A minibinder against a bacterial thiamine-binding protein domain

The surface this binder covered was made of a helix, the loop leading into it and the strands lying alongside. It belonged to a bacterial thiamine-binding protein domain-containing protein, and the binder was a three-helix design of 63 residues. All structures and binding outcomes here were computed predictions, and none was measured at the bench.

The target sequence: MMALVEVTVMPLGTQSTSLSRFVAGCLEILQQAEDIQFQLTPMGTVIEGDLNRVLELVRRMHEQPFLAGASRVNTSIRIDDRRDKQGTMAGKMAAVEEKLTKPGGTD

The starting binder: SDDEREFSPRQLYLAFRGVAGPMARIAREALRRLGLDPRDSELLTRAEVREFIRVLEELEAAQ

Predicted starting complex, target first:
Amino acid sequence: MMALVEVTVMPLGTQSTSLSRFVAGCLEILQQAEDIQFQLTPMGTVIEGDLNRVLELVRRMHEQPFLAGASRVNTSIRIDDRRDKQGTMAGKMAAVEEKLTKPGGTD
Amino acid sequence: SDDEREFSPRQLYLAFRGVAGPMARIAREALRRLGLDPRDSELLTRAEVREFIRVLEELEAAQ
């Protein structure tokens, strides 16, 4: 089941010098996931893949600020889950060029 | 392997800009020190991304 998920992970009230580490940790999670496509945008991270799998990745991304020293995290998740016959197959072609930068990132 | 391609300068800039506004300036400076353009979409190697993160951490600590 393929869904489009927009996620923004925001540590709140951090004075930590580890912002670099939490972002790097999130990028590592996305980089290592071979069964999804993703795009980094000014509005947040867009992930396309199996909904259950994507939400597992988002949960791990949500943990990264805590591992980097944050004590409060606000994570916004927006799910576009279209299951008609056109949305499932056609929507991926428009964004494929930027998402094919991952190893094995073809669907 | 250190030759594996990971992220472009554009992707790195966007990831840090989306997290915290102050990080956008530091991310841009880190890219500049490495001779990289934040609008460049060609993938960097794992070694180059690691160097970017190292420079970024150094800049963050200096604040």

Each step made one or two swaps in the parent sequence, meaning the best design up to that point.

The first step, E6->Q with E60->K, was predicted to weaken binding, and the parent sequence stayed. Binder E6, in a loop, had rested against target Q31, while E60, on the binder's third helix, had hydrogen-bonded to the backbone of target L19 and S20. The variant could not be placed reliably. Backbone amides at the start of a helix welcome a negative charge, so lysine was a plausible culprit, though the swaps were not separated.

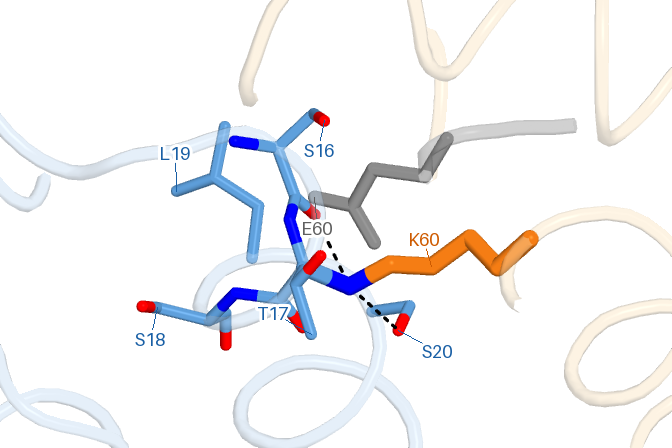
E60->K beside target S16 through S20, with the old side chain gray, the new one orange and the target blue. Each close-up shows one of several predicted models, with close polar atoms joined by dashes; the text follows the consensus of the predictions, so the two can differ.

Next came F16->S with E60->A, a predicted loss that was set aside. F16, on the binder's first helix, had lain against target S20 and V23. With both that ring and the glutamate's hydrogen bonds removed, the binder's position became uncertain.

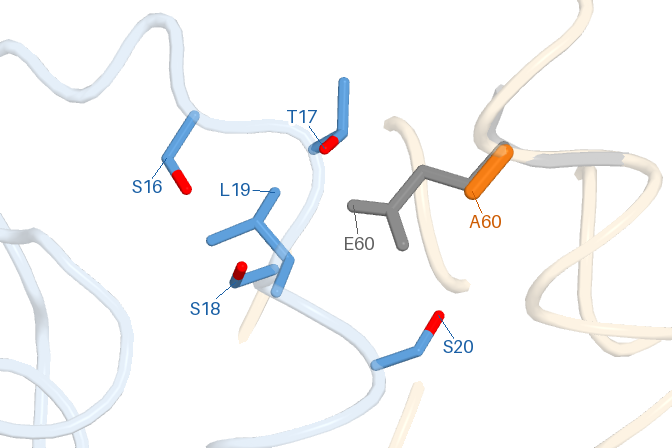
E60->A, overlaid on the earlier design's pose, near target S18, L19 and S20.

On its own, F16->Q was predicted to impair binding and was dropped. Again no dependable complex emerged, suggesting that a polar amide was a poor substitute for a hydrophobic group over target V23.

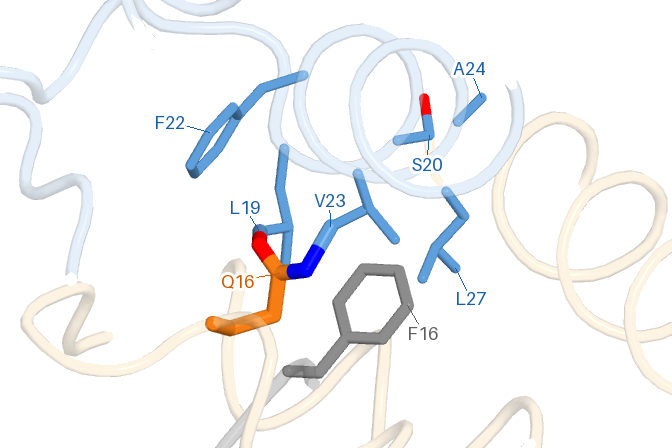
F16->Q among target L19, S20, F22, V23, A24 and L27.

The fourth step, E6->T, was predicted to strengthen binding and entered the parent sequence. Threonine only grazed target Q31, where glutamate had made fuller contact, but binder R5 now settled against Q31 and formed hydrogen bonds with it. The shorter side chain may have helped by letting its neighbor approach.

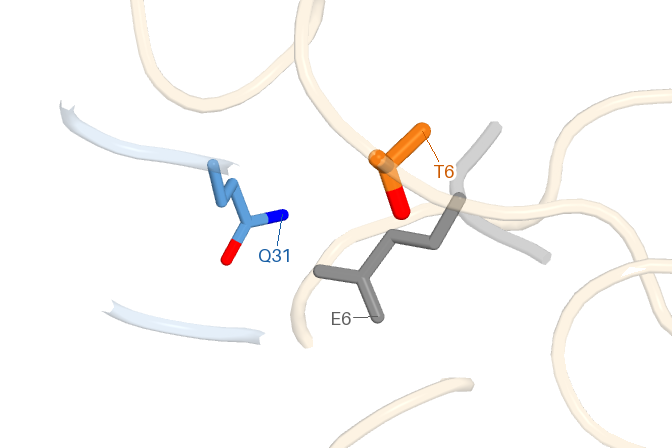
E6->T next to target Q31.

R25->M, on the binder's second helix, left predicted binding about the same and was not kept. Neither side chain held a lasting contact with the target, which probably explained the indifference.

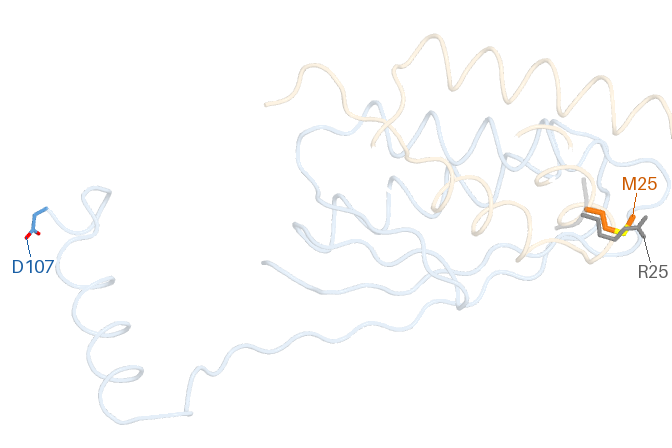
R25->M shown with target D107.

R10->N, on the first helix, made no appreciable predicted difference, so arginine stayed. Binder R10 had formed a salt bridge with target E98 in the starting design, but it no longer had a steady partner in this parent sequence, and asparagine found none either.

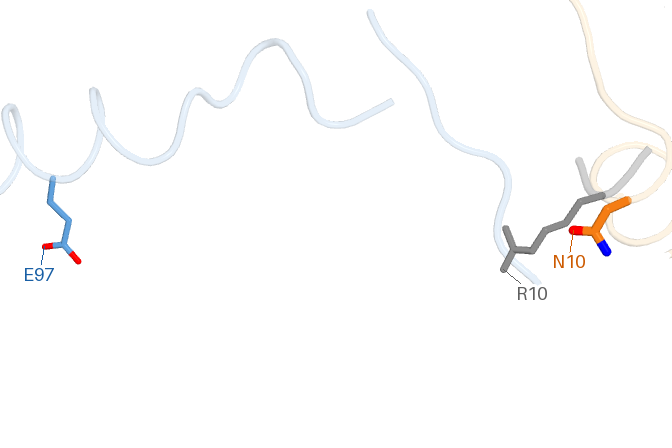
R10->N shown with target E97.

The seventh step paired F7->R with E57->V, for a large predicted loss, and both were discarded. Binder F7 had reached from its loop to target L27, Q31, F38 and L40, while binder E57 had made a salt bridge with target R21. The variant had no trustworthy placement. Putting a charge in that largely greasy patch was probably costly, though the missing salt bridge may have contributed.

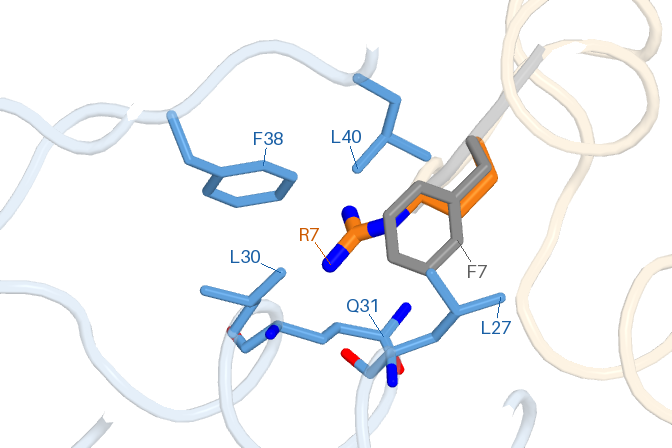
F7->R, overlaid on the earlier design's pose, among target L27, L30, Q31, F38 and L40.

G18->Q together with I53->F was predicted to improve binding, and both were carried forward. Glycine, on the first helix, had only skimmed target M10 and P42, whereas glutamine could hydrogen-bond to the backbone of target T41 and lie against G44. On the third helix, phenylalanine covered target A24 as isoleucine had. Binder V19 lost its contact with target V23. The new reach toward the strands offered a reasonable explanation, but the larger ring could also have helped.

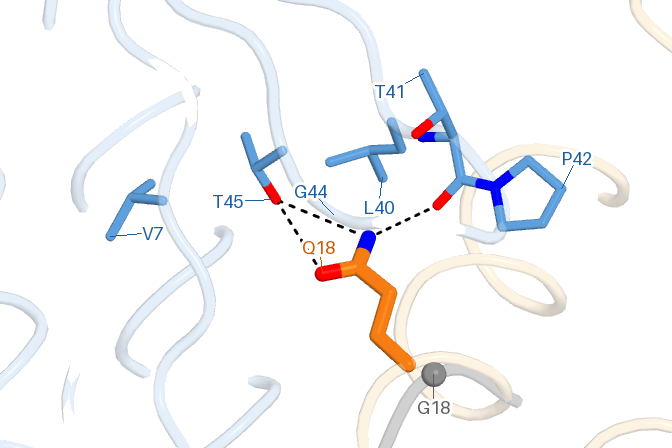
G18->Q near target L40, T41, P42, G44 and T45.

Then L12->F with R46->T was predicted to weaken binding, leaving the parent sequence unchanged. Phenylalanine pressed against target L27, which leucine had merely brushed, while threonine gave up arginine's faint contact with target Q31. Binder L14 also came away from target T41. Closer packing in one spot may have disturbed the fit in another.

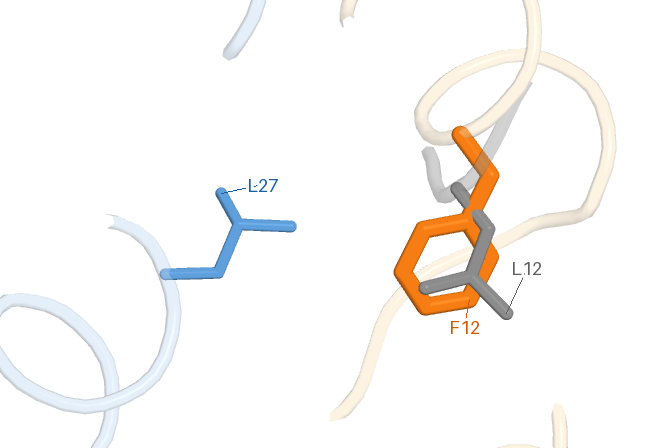
L12->F beside target L27.

The tenth step, F53->S with L56->E, was predicted to impair binding severely and was rejected. These third-helix residues had covered target A24 and S20, respectively, and the variant found no well-defined seat. Replacing both with polar groups likely spoiled a hydrophobic face of that helix.

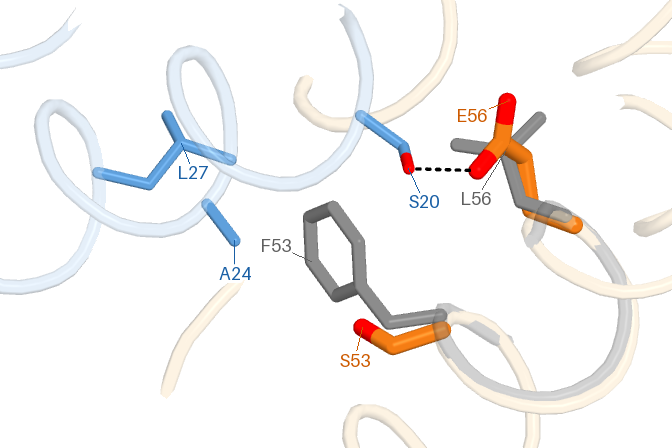
F53->S and L56->E opposite target S20, A24 and L27.

With E57->Q, predicted binding held level, and glutamate was retained. Both side chains made only glancing contact with target S20. The salt bridge to target R21 was absent from this parent sequence, so there may have been little to lose by removing the charge.

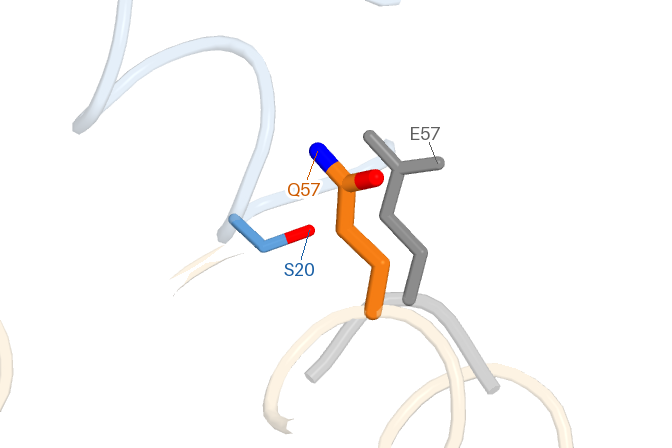
E57->Q beside target S20.

Q11->M and R17->W, both on the first helix, were predicted to be roughly neutral and were not adopted. Methionine kept glutamine's contact with target L40 and added F38, and tryptophan leaned on target P42, which arginine had hardly reached. Binder Q18 also gained a hydrogen bond to the backbone of target G44. The contacts did not explain why the result was flat.

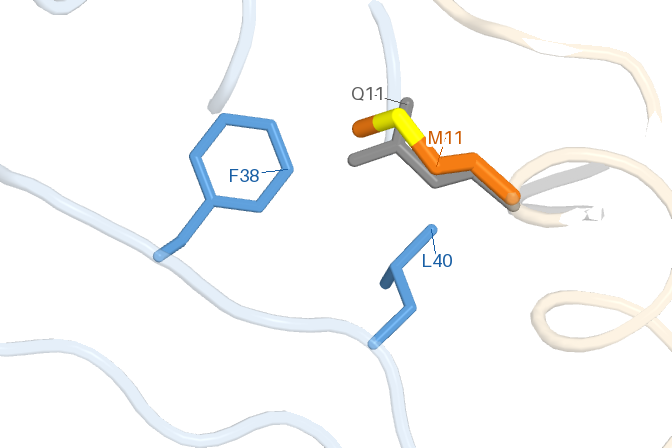
Q11->M against target F38 and L40.

The thirteenth step, F16->L with A20->G, gave a predicted gain and a new parent sequence. Leucine kept the contact with target V23 but not S20, and binder position 20, in a loop, had no stable partner before or after. Elsewhere, binder F53, E57 and E60 picked up packing against target V23, R21 and L19, respectively, while binder Q18 lost its hold on target T41 and G44. Perhaps a smaller side chain or a more flexible loop let the third helix settle closer.

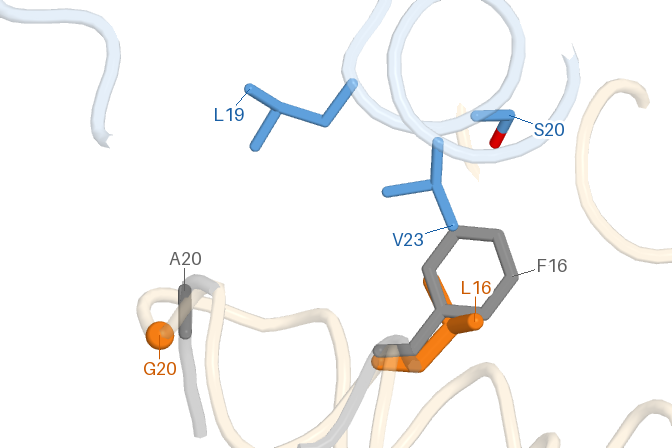
F16->L and A20->G near target L19, S20 and V23.

E57->W with E60->I brought a steep predicted loss, and neither was kept. Binder E57 had been paired with target R21, and binder E60 had hydrogen-bonded to target S18 and S20 and to the backbone of L19 and S20. The hydrophobic replacements could not supply that chemistry, and no reliable complex was obtained.

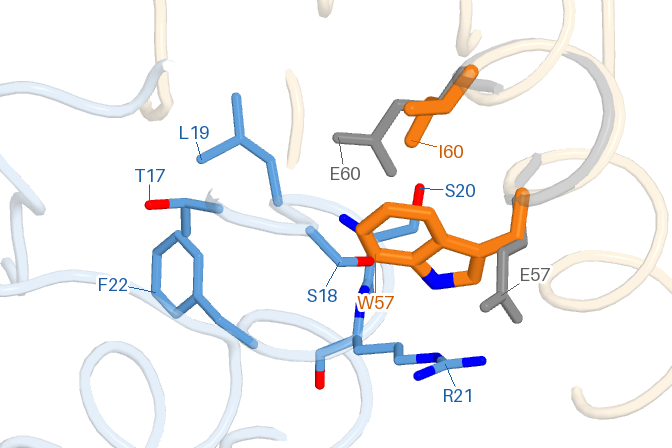
E57->W and E60->I, overlaid on the earlier design's pose, along target T17 through F22.

L16->F combined with L56->A was predicted to strengthen binding, and the pair joined the parent sequence. The restored ring again spanned target S20 and V23, while alanine kept only a trace of leucine's contact with S20. Binder T6, L14 and A15 gained contacts with target Q31, L40 and L27, respectively, although binder R5 lost its hydrogen bonds to target L30 and Q31. Since both swapped positions faced target S20, trimming one may have made room for the other.

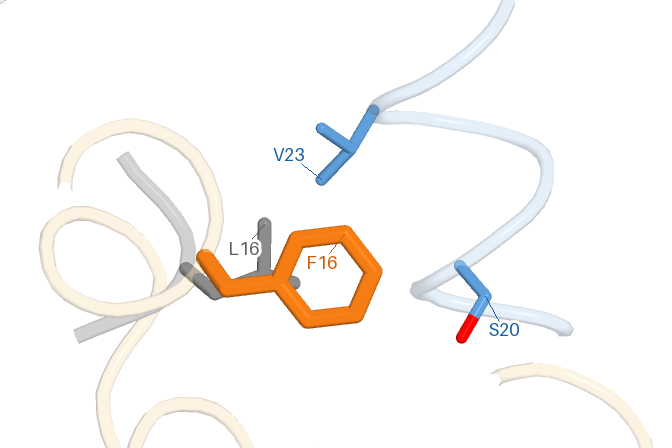
L16->F over target S20 and V23.

The sixteenth step, F7->M, was predicted to weaken binding greatly, so phenylalanine stayed. Methionine still met target L27 and Q31 but touched L40 in place of F38, and binder T6 slipped off target Q31. This single swap suggested that hydrophobicity alone was insufficient here, and that the site preferred a flat, rigid ring beside target F38.

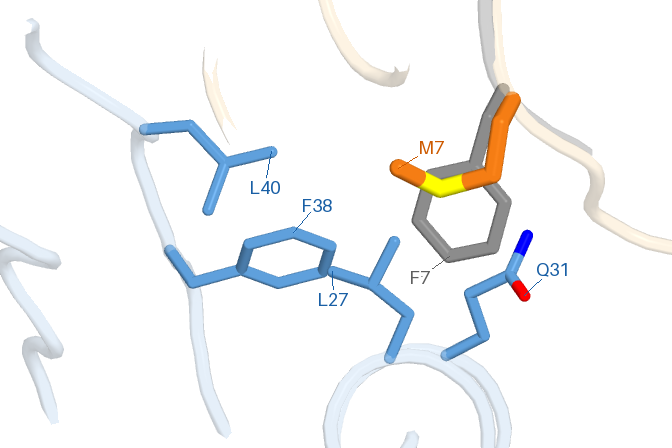
F7->M among target L27, Q31, F38 and L40.

The best design overall therefore came from the fifteenth step. It differed from the start by E6->T, G18->Q, A20->G, I53->F and L56->A, and was predicted to bind far better, with a confidently modelled interface.

Its sequence: SDDERTFSPRQLYLAFRQVGGPMARIAREALRRLGLDPRDSELLTRAEVREFFRVAEELEAAQ

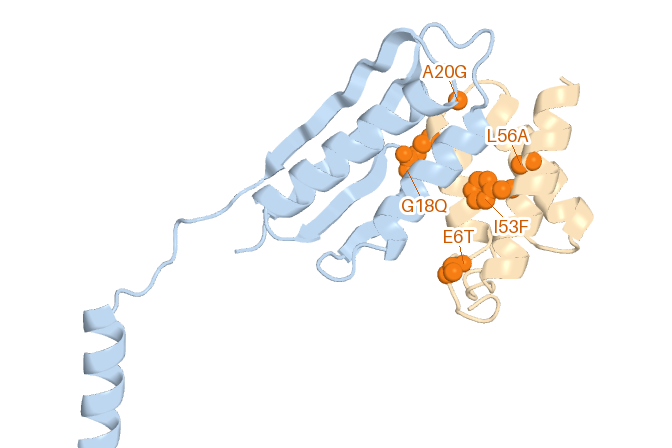
The whole final complex, with the target pale blue, the binder pale orange and the side chains that differ from the start as orange spheres.

Taken together, the predictions favored an aromatic ring at binder position 7, against target L27, Q31 and F38, and a hydrophobic side chain, phenylalanine or leucine, at position 16 over target V23. They also favored glutamate at binder position 60, capping the target helix at L19 and S20. Every variant lacking it fared worse, although each carried a second swap.

Around those anchors, the favored binder had threonine at position 6 near target Q31. It also had glutamine at 18 hydrogen-bonding to the target's strands, glycine at 20, phenylalanine at 53 across target V23, A24 and L27, and alanine at 56, all of which were tested only in pairs. The predictions argued against arginine or methionine at binder position 7, polar residues at 16 or at 53 and 56 together, and giving up the carboxylate at 60.